# Mutating a nanobody against UPF0122 protein DEO89_03575

The target is UPF0122 protein DEO89_03575, from Eubacteriales.

Target sequence: MDEIVRLSYLYDFYGPLLKEKQRQIFENYVLDDYSLSEIAGEYGMTRQGVHDIVKRSSEKLEEYESKLKLYRRFQGARERLEKVEELVRGEDLQNAEKIRSLTHEVYEML

Starting nanobody, numbered sequentially along the chain: QVQLQESGGGLVQPGGSLRLSCAASGTILIFNLLGWYRQAPGKERELVASIRPLGTTNYAESVEGRFTISRDNVKNTLYLQMNSLKPEDTAMYYCRDKSSGSWGQGTQVTVSS

All structures and binding effects described here are computed predictions, not experimental findings.

## Trial 1: Arg52Asn

Arg52Asn gives a worse predicted binder than the starting design, which remains the reference. In CDR2, Arg52 forms a salt bridge with target Asp12 and lies against Leu31. The mutant cannot be placed reliably, so blaming the loss of those contacts is only an inference.

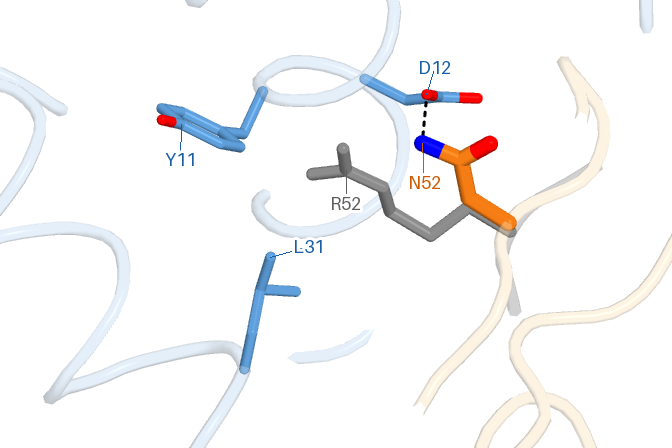
Arg52Asn near target Tyr11, Asp12 and Leu31, with the old side chain gray, the new one orange and target residues blue. In every panel, a dashed line is a polar contact in that particular model; some don't hold up in repeat predictions, and the text doesn't count them.

## Trial 2: Asn58His

With the reference as the baseline, Asn58His raises predicted affinity and is carried forward. This CDR2 position keeps its hydrogen bond to target Asp32 and now also rests against Leu31 and Asp32. The ring probably helps by adding contact surface while remaining polar.

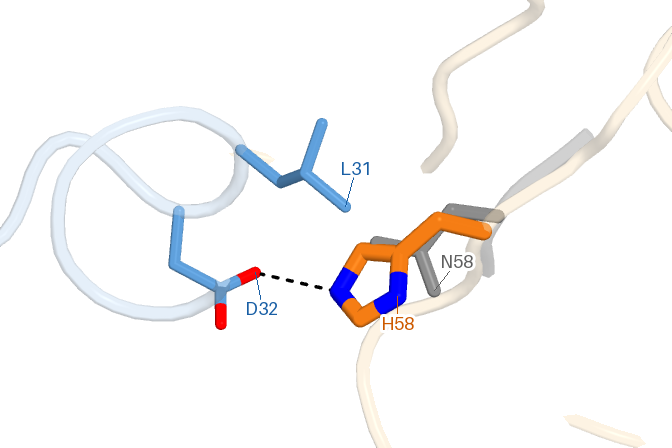
Asn58His beside target Leu31 and Asp32.

## Trial 3: Lys98Thr

Against the reference, Lys98Thr is predicted to leave a poorer binder. In CDR3, Lys98 pairs with target Asp33 and hydrogen-bonds to Ser8 and the Val30 backbone. Threonine, short and uncharged, only grazes target Val5, and binder Tyr37 also loses its hydrogen bond to Asp33.

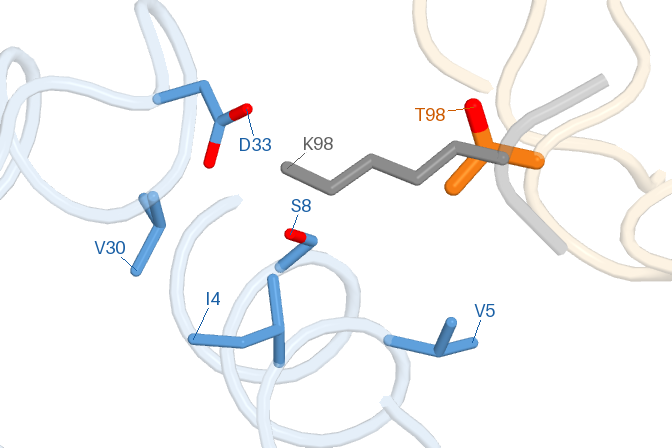
Lys98Thr with target Val5, Ser8, Val30 and Asp33.

## Trial 4: Leu33Ser

Under Leu33Ser, predicted binding is far worse. Leu33, in CDR1, nestles against Val5, Ser8 and Tyr9 on a target helix. No dependable pose emerges for the mutant, but serine is plausibly too small and polar to cover this patch.

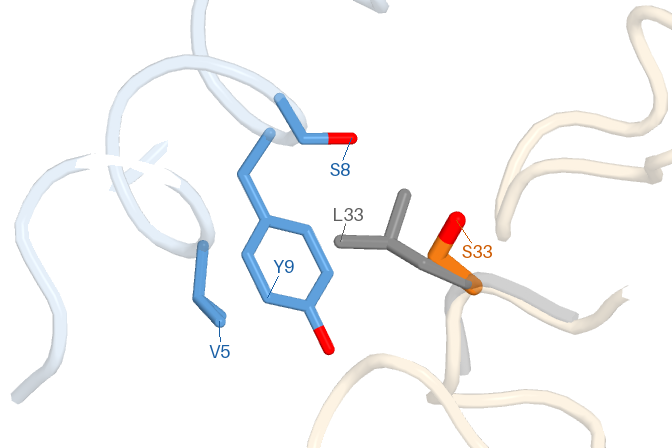
Leu33Ser near target Val5, Ser8 and Tyr9.

## Trial 5: Ser99Ile

Ser99Ile is a predicted regression from the reference. In CDR3, isoleucine still touches target Tyr9 but lacks the hydroxyl for serine's hydrogen bond to it. Binder Lys98 also loses its bond to target Ser8. New contacts from binder Ile30 and Leu47 apparently fail to compensate.

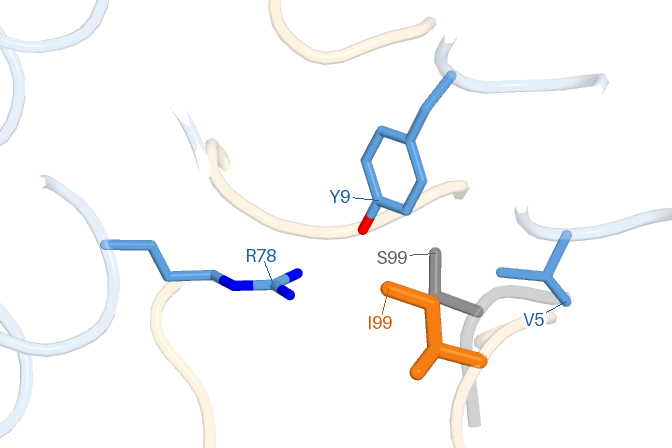
Ser99Ile with target Val5, Tyr9 and Arg78.

## Trial 6: Ile28Leu and Arg52Thr

Under Ile28Leu and Arg52Thr, modelled binding is better, and both join the reference. In CDR1, Leu28 retains contact with target Glu82 and Glu85, reaches Leu81 and gains a backbone hydrogen bond to Glu82. Binder Thr52 replaces the salt bridge to target Asp12 with a hydrogen bond.

Elsewhere, binder Thr27 gains a hydrogen bond to target Glu82, while Lys98 trades its bonds to target Ser8 and Val30 for one to the Leu31 backbone. Neither mutation can be credited alone, but a charge at position 52 is evidently dispensable here.

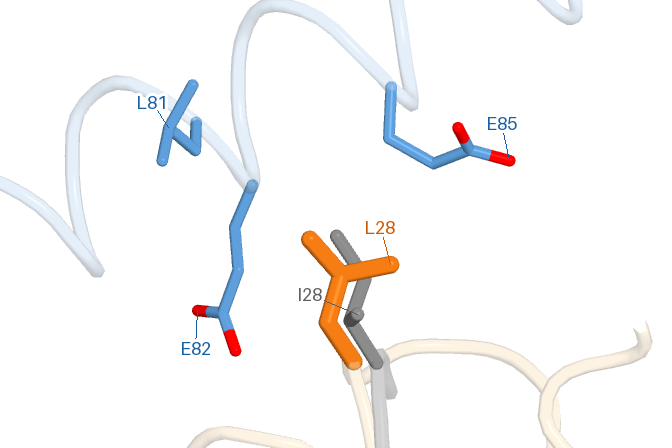
Ile28Leu beside target Leu81, Glu82 and Glu85.

## Trial 7: Thr52His and Leu54His

Thr52His with Leu54His gives a worse predicted binder. In CDR2, His52 touches target Asp12 and Leu31 but loses threonine's hydrogen bond. Binder His54, like the leucine, bonds to target Asp12 and contacts Phe13. The missing bond or the added polarity beside Phe13 could be responsible.

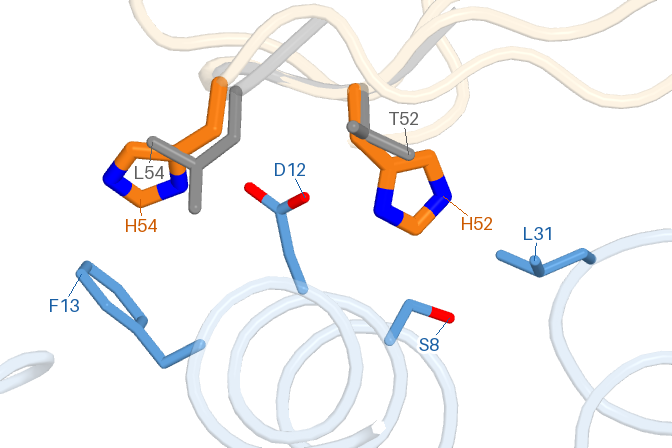
Thr52His and Leu54His near target Asp12, Phe13 and Leu31.

## Trial 8: Thr52Asn and Leu54Tyr

Relative to the reference, Thr52Asn with Leu54Tyr sharply lowers predicted affinity. Binder Asn52 keeps a hydrogen bond to target Asp12 but leaves Leu31. Binder Tyr54 still meets target Phe13, yet its packing and backbone bond with Asp12 disappear. The larger ring may shift the loop, though its effect is not isolated.

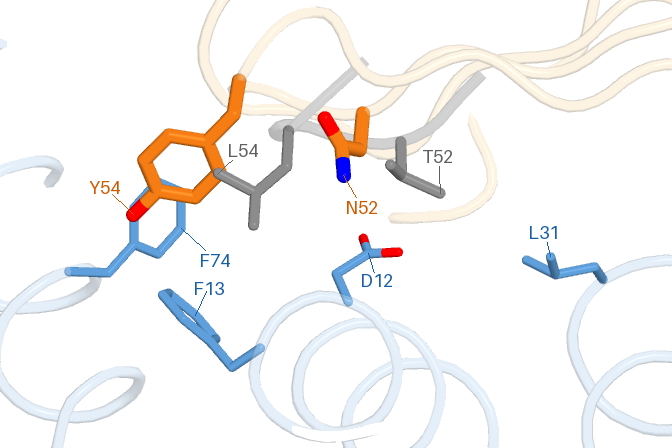
Thr52Asn and Leu54Tyr with target Asp12, Phe13 and Leu31.

## Trial 9: Phe31Arg and His58Arg

Phe31Arg and His58Arg are predicted to leave binding about unchanged, so the reference stands. Binder Arg58 forms salt bridges with target Glu27 and Asp32, which histidine already contacts. In CDR1, Arg31 gains a salt bridge to target Glu82 but gives up Leu81 and approaches the positive Arg78. The gains and costs may cancel.

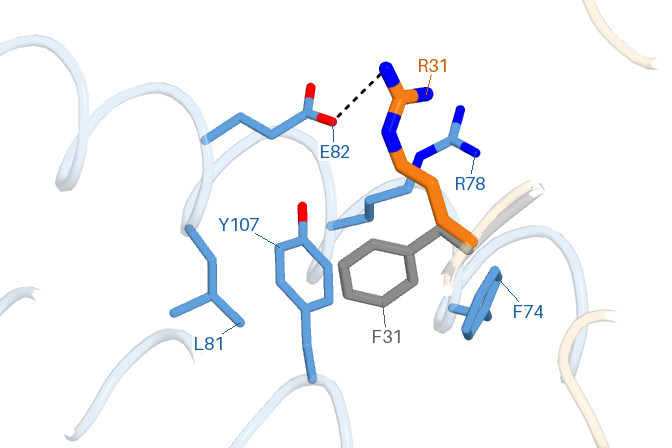
Phe31Arg among target Phe74, Arg78, Leu81 and Glu82.

## Trial 10: Pro53Leu and Leu54Pro

The pair Pro53Leu and Leu54Pro is computed to be strongly affinity-reducing. In CDR2, Leu53 preserves proline's contacts with target Tyr9 and Phe74 and adds a backbone bond to Asp12. Binder Pro54, however, loses target Phe13 and its own backbone bond to Asp12, and binder Thr52 loses its hydrogen bond too. Proline restricts the backbone and has no amide hydrogen, so moving it may distort the loop.

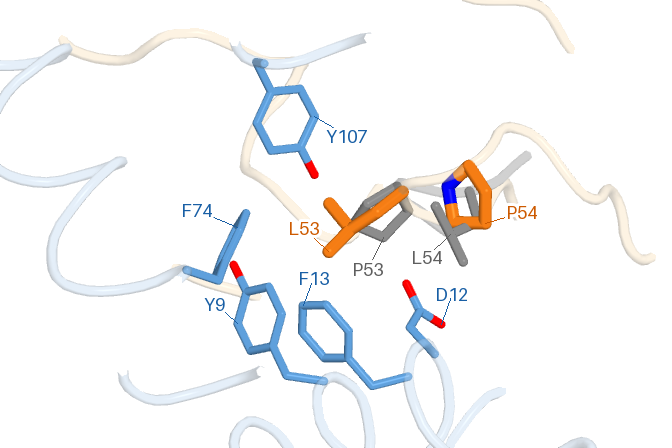
Pro53Leu and Leu54Pro near target Tyr9, Asp12, Phe13 and Phe74.

## Trial 11: Leu33Asn

Leu33Asn is a predicted step back from the reference. Asparagine hydrogen-bonds to target Ser8 but abandons leucine's packing against Val5, Ser8 and Tyr9. Together with Leu33Ser, this suggests that nonpolar coverage matters more here than a polar bond.

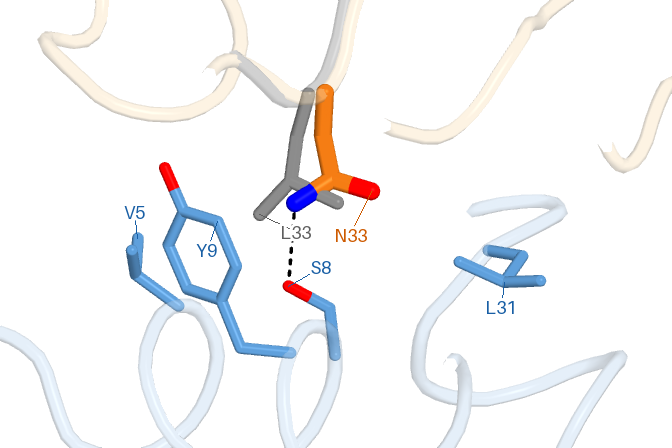
Leu33Asn beside target Val5, Ser8 and Tyr9.

## Trial 12: Thr52Lys

Under Thr52Lys, predicted binding is far worse. Lysine touches target Asp12 without forming a salt bridge, and threonine's hydrogen bond and contact with target Leu31 both vanish. An opposite charge probably helps only when the side chain can position it well.

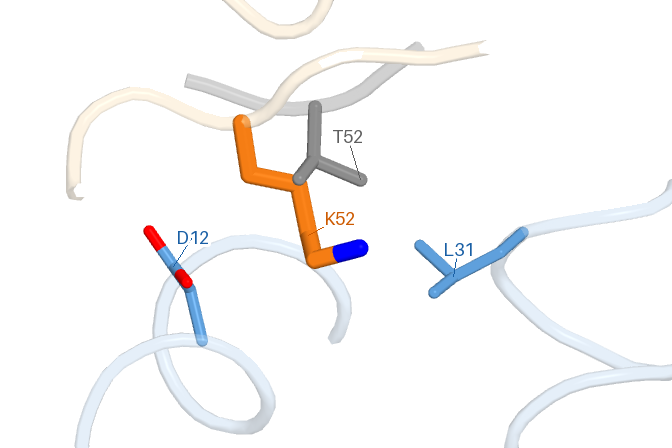
Thr52Lys with target Asp12 and Leu31.

## Trial 13: Phe31Ser and Ser99Phe

Phe31Ser with Ser99Phe makes a much worse predicted binder. Binder Ser31 gains a hydrogen bond to target Arg78 but no longer reaches Leu81. Binder Phe99 spreads across target Met1, Tyr9 and Arg78 while losing the hydrogen bond to Tyr9, as Ile99 does. Either loss could contribute.

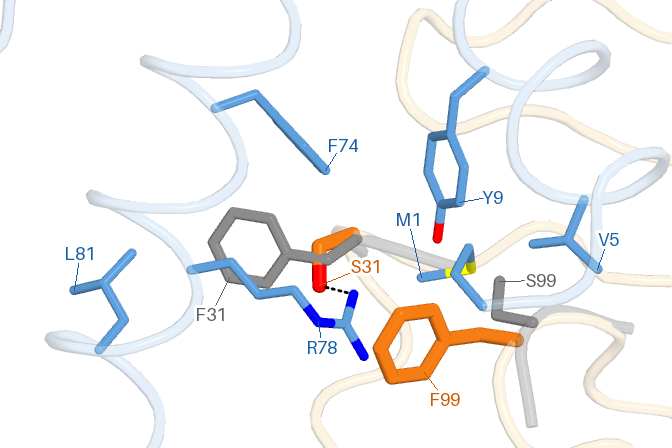
Phe31Ser and Ser99Phe near target Met1, Tyr9, Phe74, Arg78 and Leu81.

## Trial 14: Leu28Arg and Leu54Val

With the reference as the baseline, Leu28Arg and Leu54Val lower expected affinity. Binder Val54 preserves leucine's contacts. Binder Arg28 forms a salt bridge with target Glu85 but leaves Leu81 and Glu82, and binder Phe31 also loses Leu81. Uncovering that hydrophobic residue is a plausible cost, although the mutations are not tested separately.

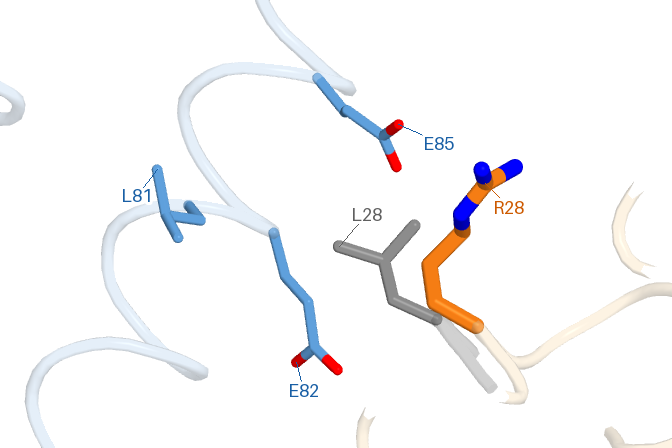
Leu28Arg beside target Leu81, Glu82 and Glu85.

## Trial 15: Phe31Val and Leu33Tyr

Against the reference, Phe31Val and Leu33Tyr are predicted to leave a far poorer binder. Binder Phe31 normally covers target Phe74, Arg78 and Leu81, while binder Leu33 covers target Val5, Ser8 and Tyr9. Shrinking one and enlarging the other might spoil the fit, but the pose is too uncertain for contacts to explain the result.

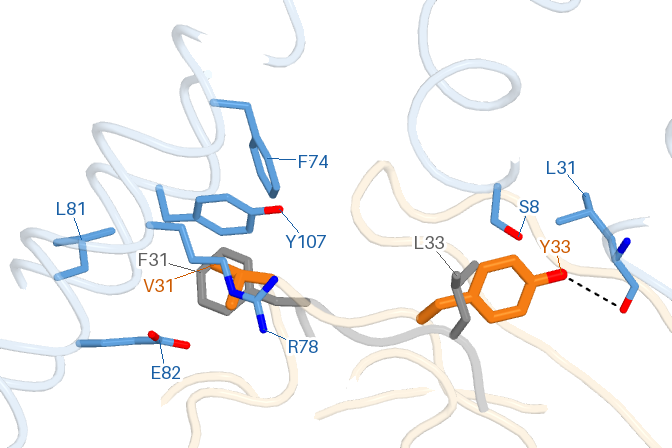
Phe31Val and Leu33Tyr with target Ser8, Phe74, Arg78 and Leu81.

## Trial 16: Thr52Arg and Lys98Asp

The combination of Thr52Arg and Lys98Asp is modelled as strongly affinity-reducing. Binder Arg52 recovers its salt bridge to target Asp12, but Asp98 merely brushes target Val5. As with Lys98Thr, target Asp33 loses both the lysine's salt bridge and the hydrogen bond from binder Tyr37, suggesting that position 98 contributes to the decline.

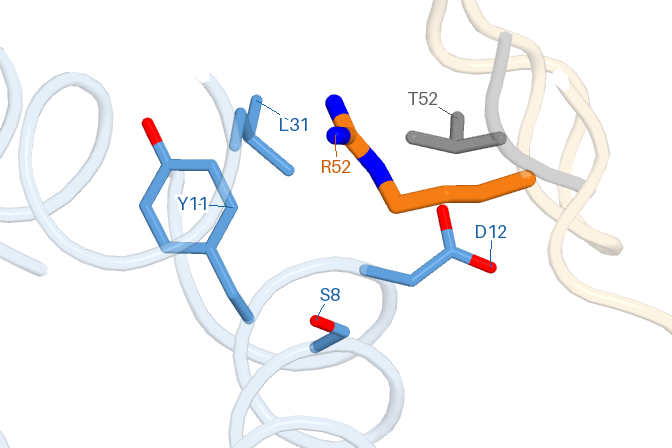
Thr52Arg near target Tyr11, Asp12 and Leu31.

## Trial 17: Ser50Pro and Thr56Lys

Ser50Pro with Thr56Lys is a predicted improvement on the reference, and both are kept. The original CDR2 residues hardly engage the target. Now binder Pro50 rests on target Leu31, while Lys56 lies along target Tyr11 and Leu31 and forms a salt bridge with Glu27. Binder His58 also regains target Leu31. Fuller coverage of this leucine and the new charge pair probably help, though each mutation's share is unknown.

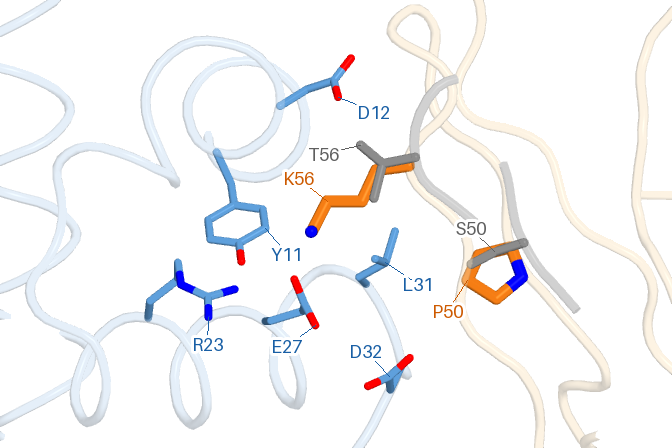
Ser50Pro and Thr56Lys with target Tyr11, Asp12, Glu27 and Leu31.

## The final design

The best design carries Ile28Leu, Ser50Pro, Arg52Thr, Thr56Lys and Asn58His. It is predicted to bind far better than the start, with a confidently modelled interface.

Final sequence: QVQLQESGGGLVQPGGSLRLSCAASGTLLIFNLLGWYRQAPGKERELVAPITPLGKTHYAESVEGRFTISRDNVKNTLYLQMNSLKPEDTAMYYCRDKSSGSWGQGTQVTVSS

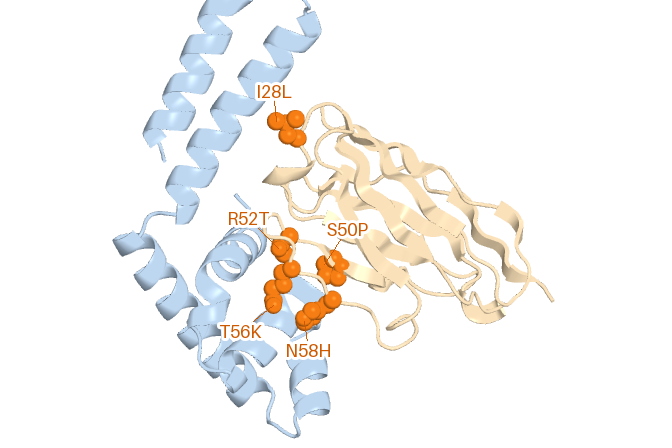
The final complex, with the target pale blue, the binder pale orange and side chains that differ from the start as orange spheres.

## What this target wants from a binder

The predictions favor hydrophobic CDR1 side chains against the target's helices: binder Leu28 on target Leu81, Phe31 on target Phe74 and Leu81, and Leu33 on target Val5 and Tyr9.

In CDR2, they favor a compact hydrogen-bonding Thr52 at target Asp12, followed by Pro53 and Leu54 against the target's aromatic residues. Binder Pro50, Lys56 and His58 surround target Leu31, with the latter two also engaging nearby acidic side chains. In CDR3, they favor a long, positive Lys98, which holds target Asp33 alongside framework Tyr37, and the small hydroxyl of Ser99 at target Tyr9.

The predictions argue against small polar residues at binder position 33, lysine at 52, moving the proline from 53 to 54, and removing the positive charge at 98 or the hydroxyl at 99. New salt bridges look most useful when they add to hydrophobic packing instead of replacing it.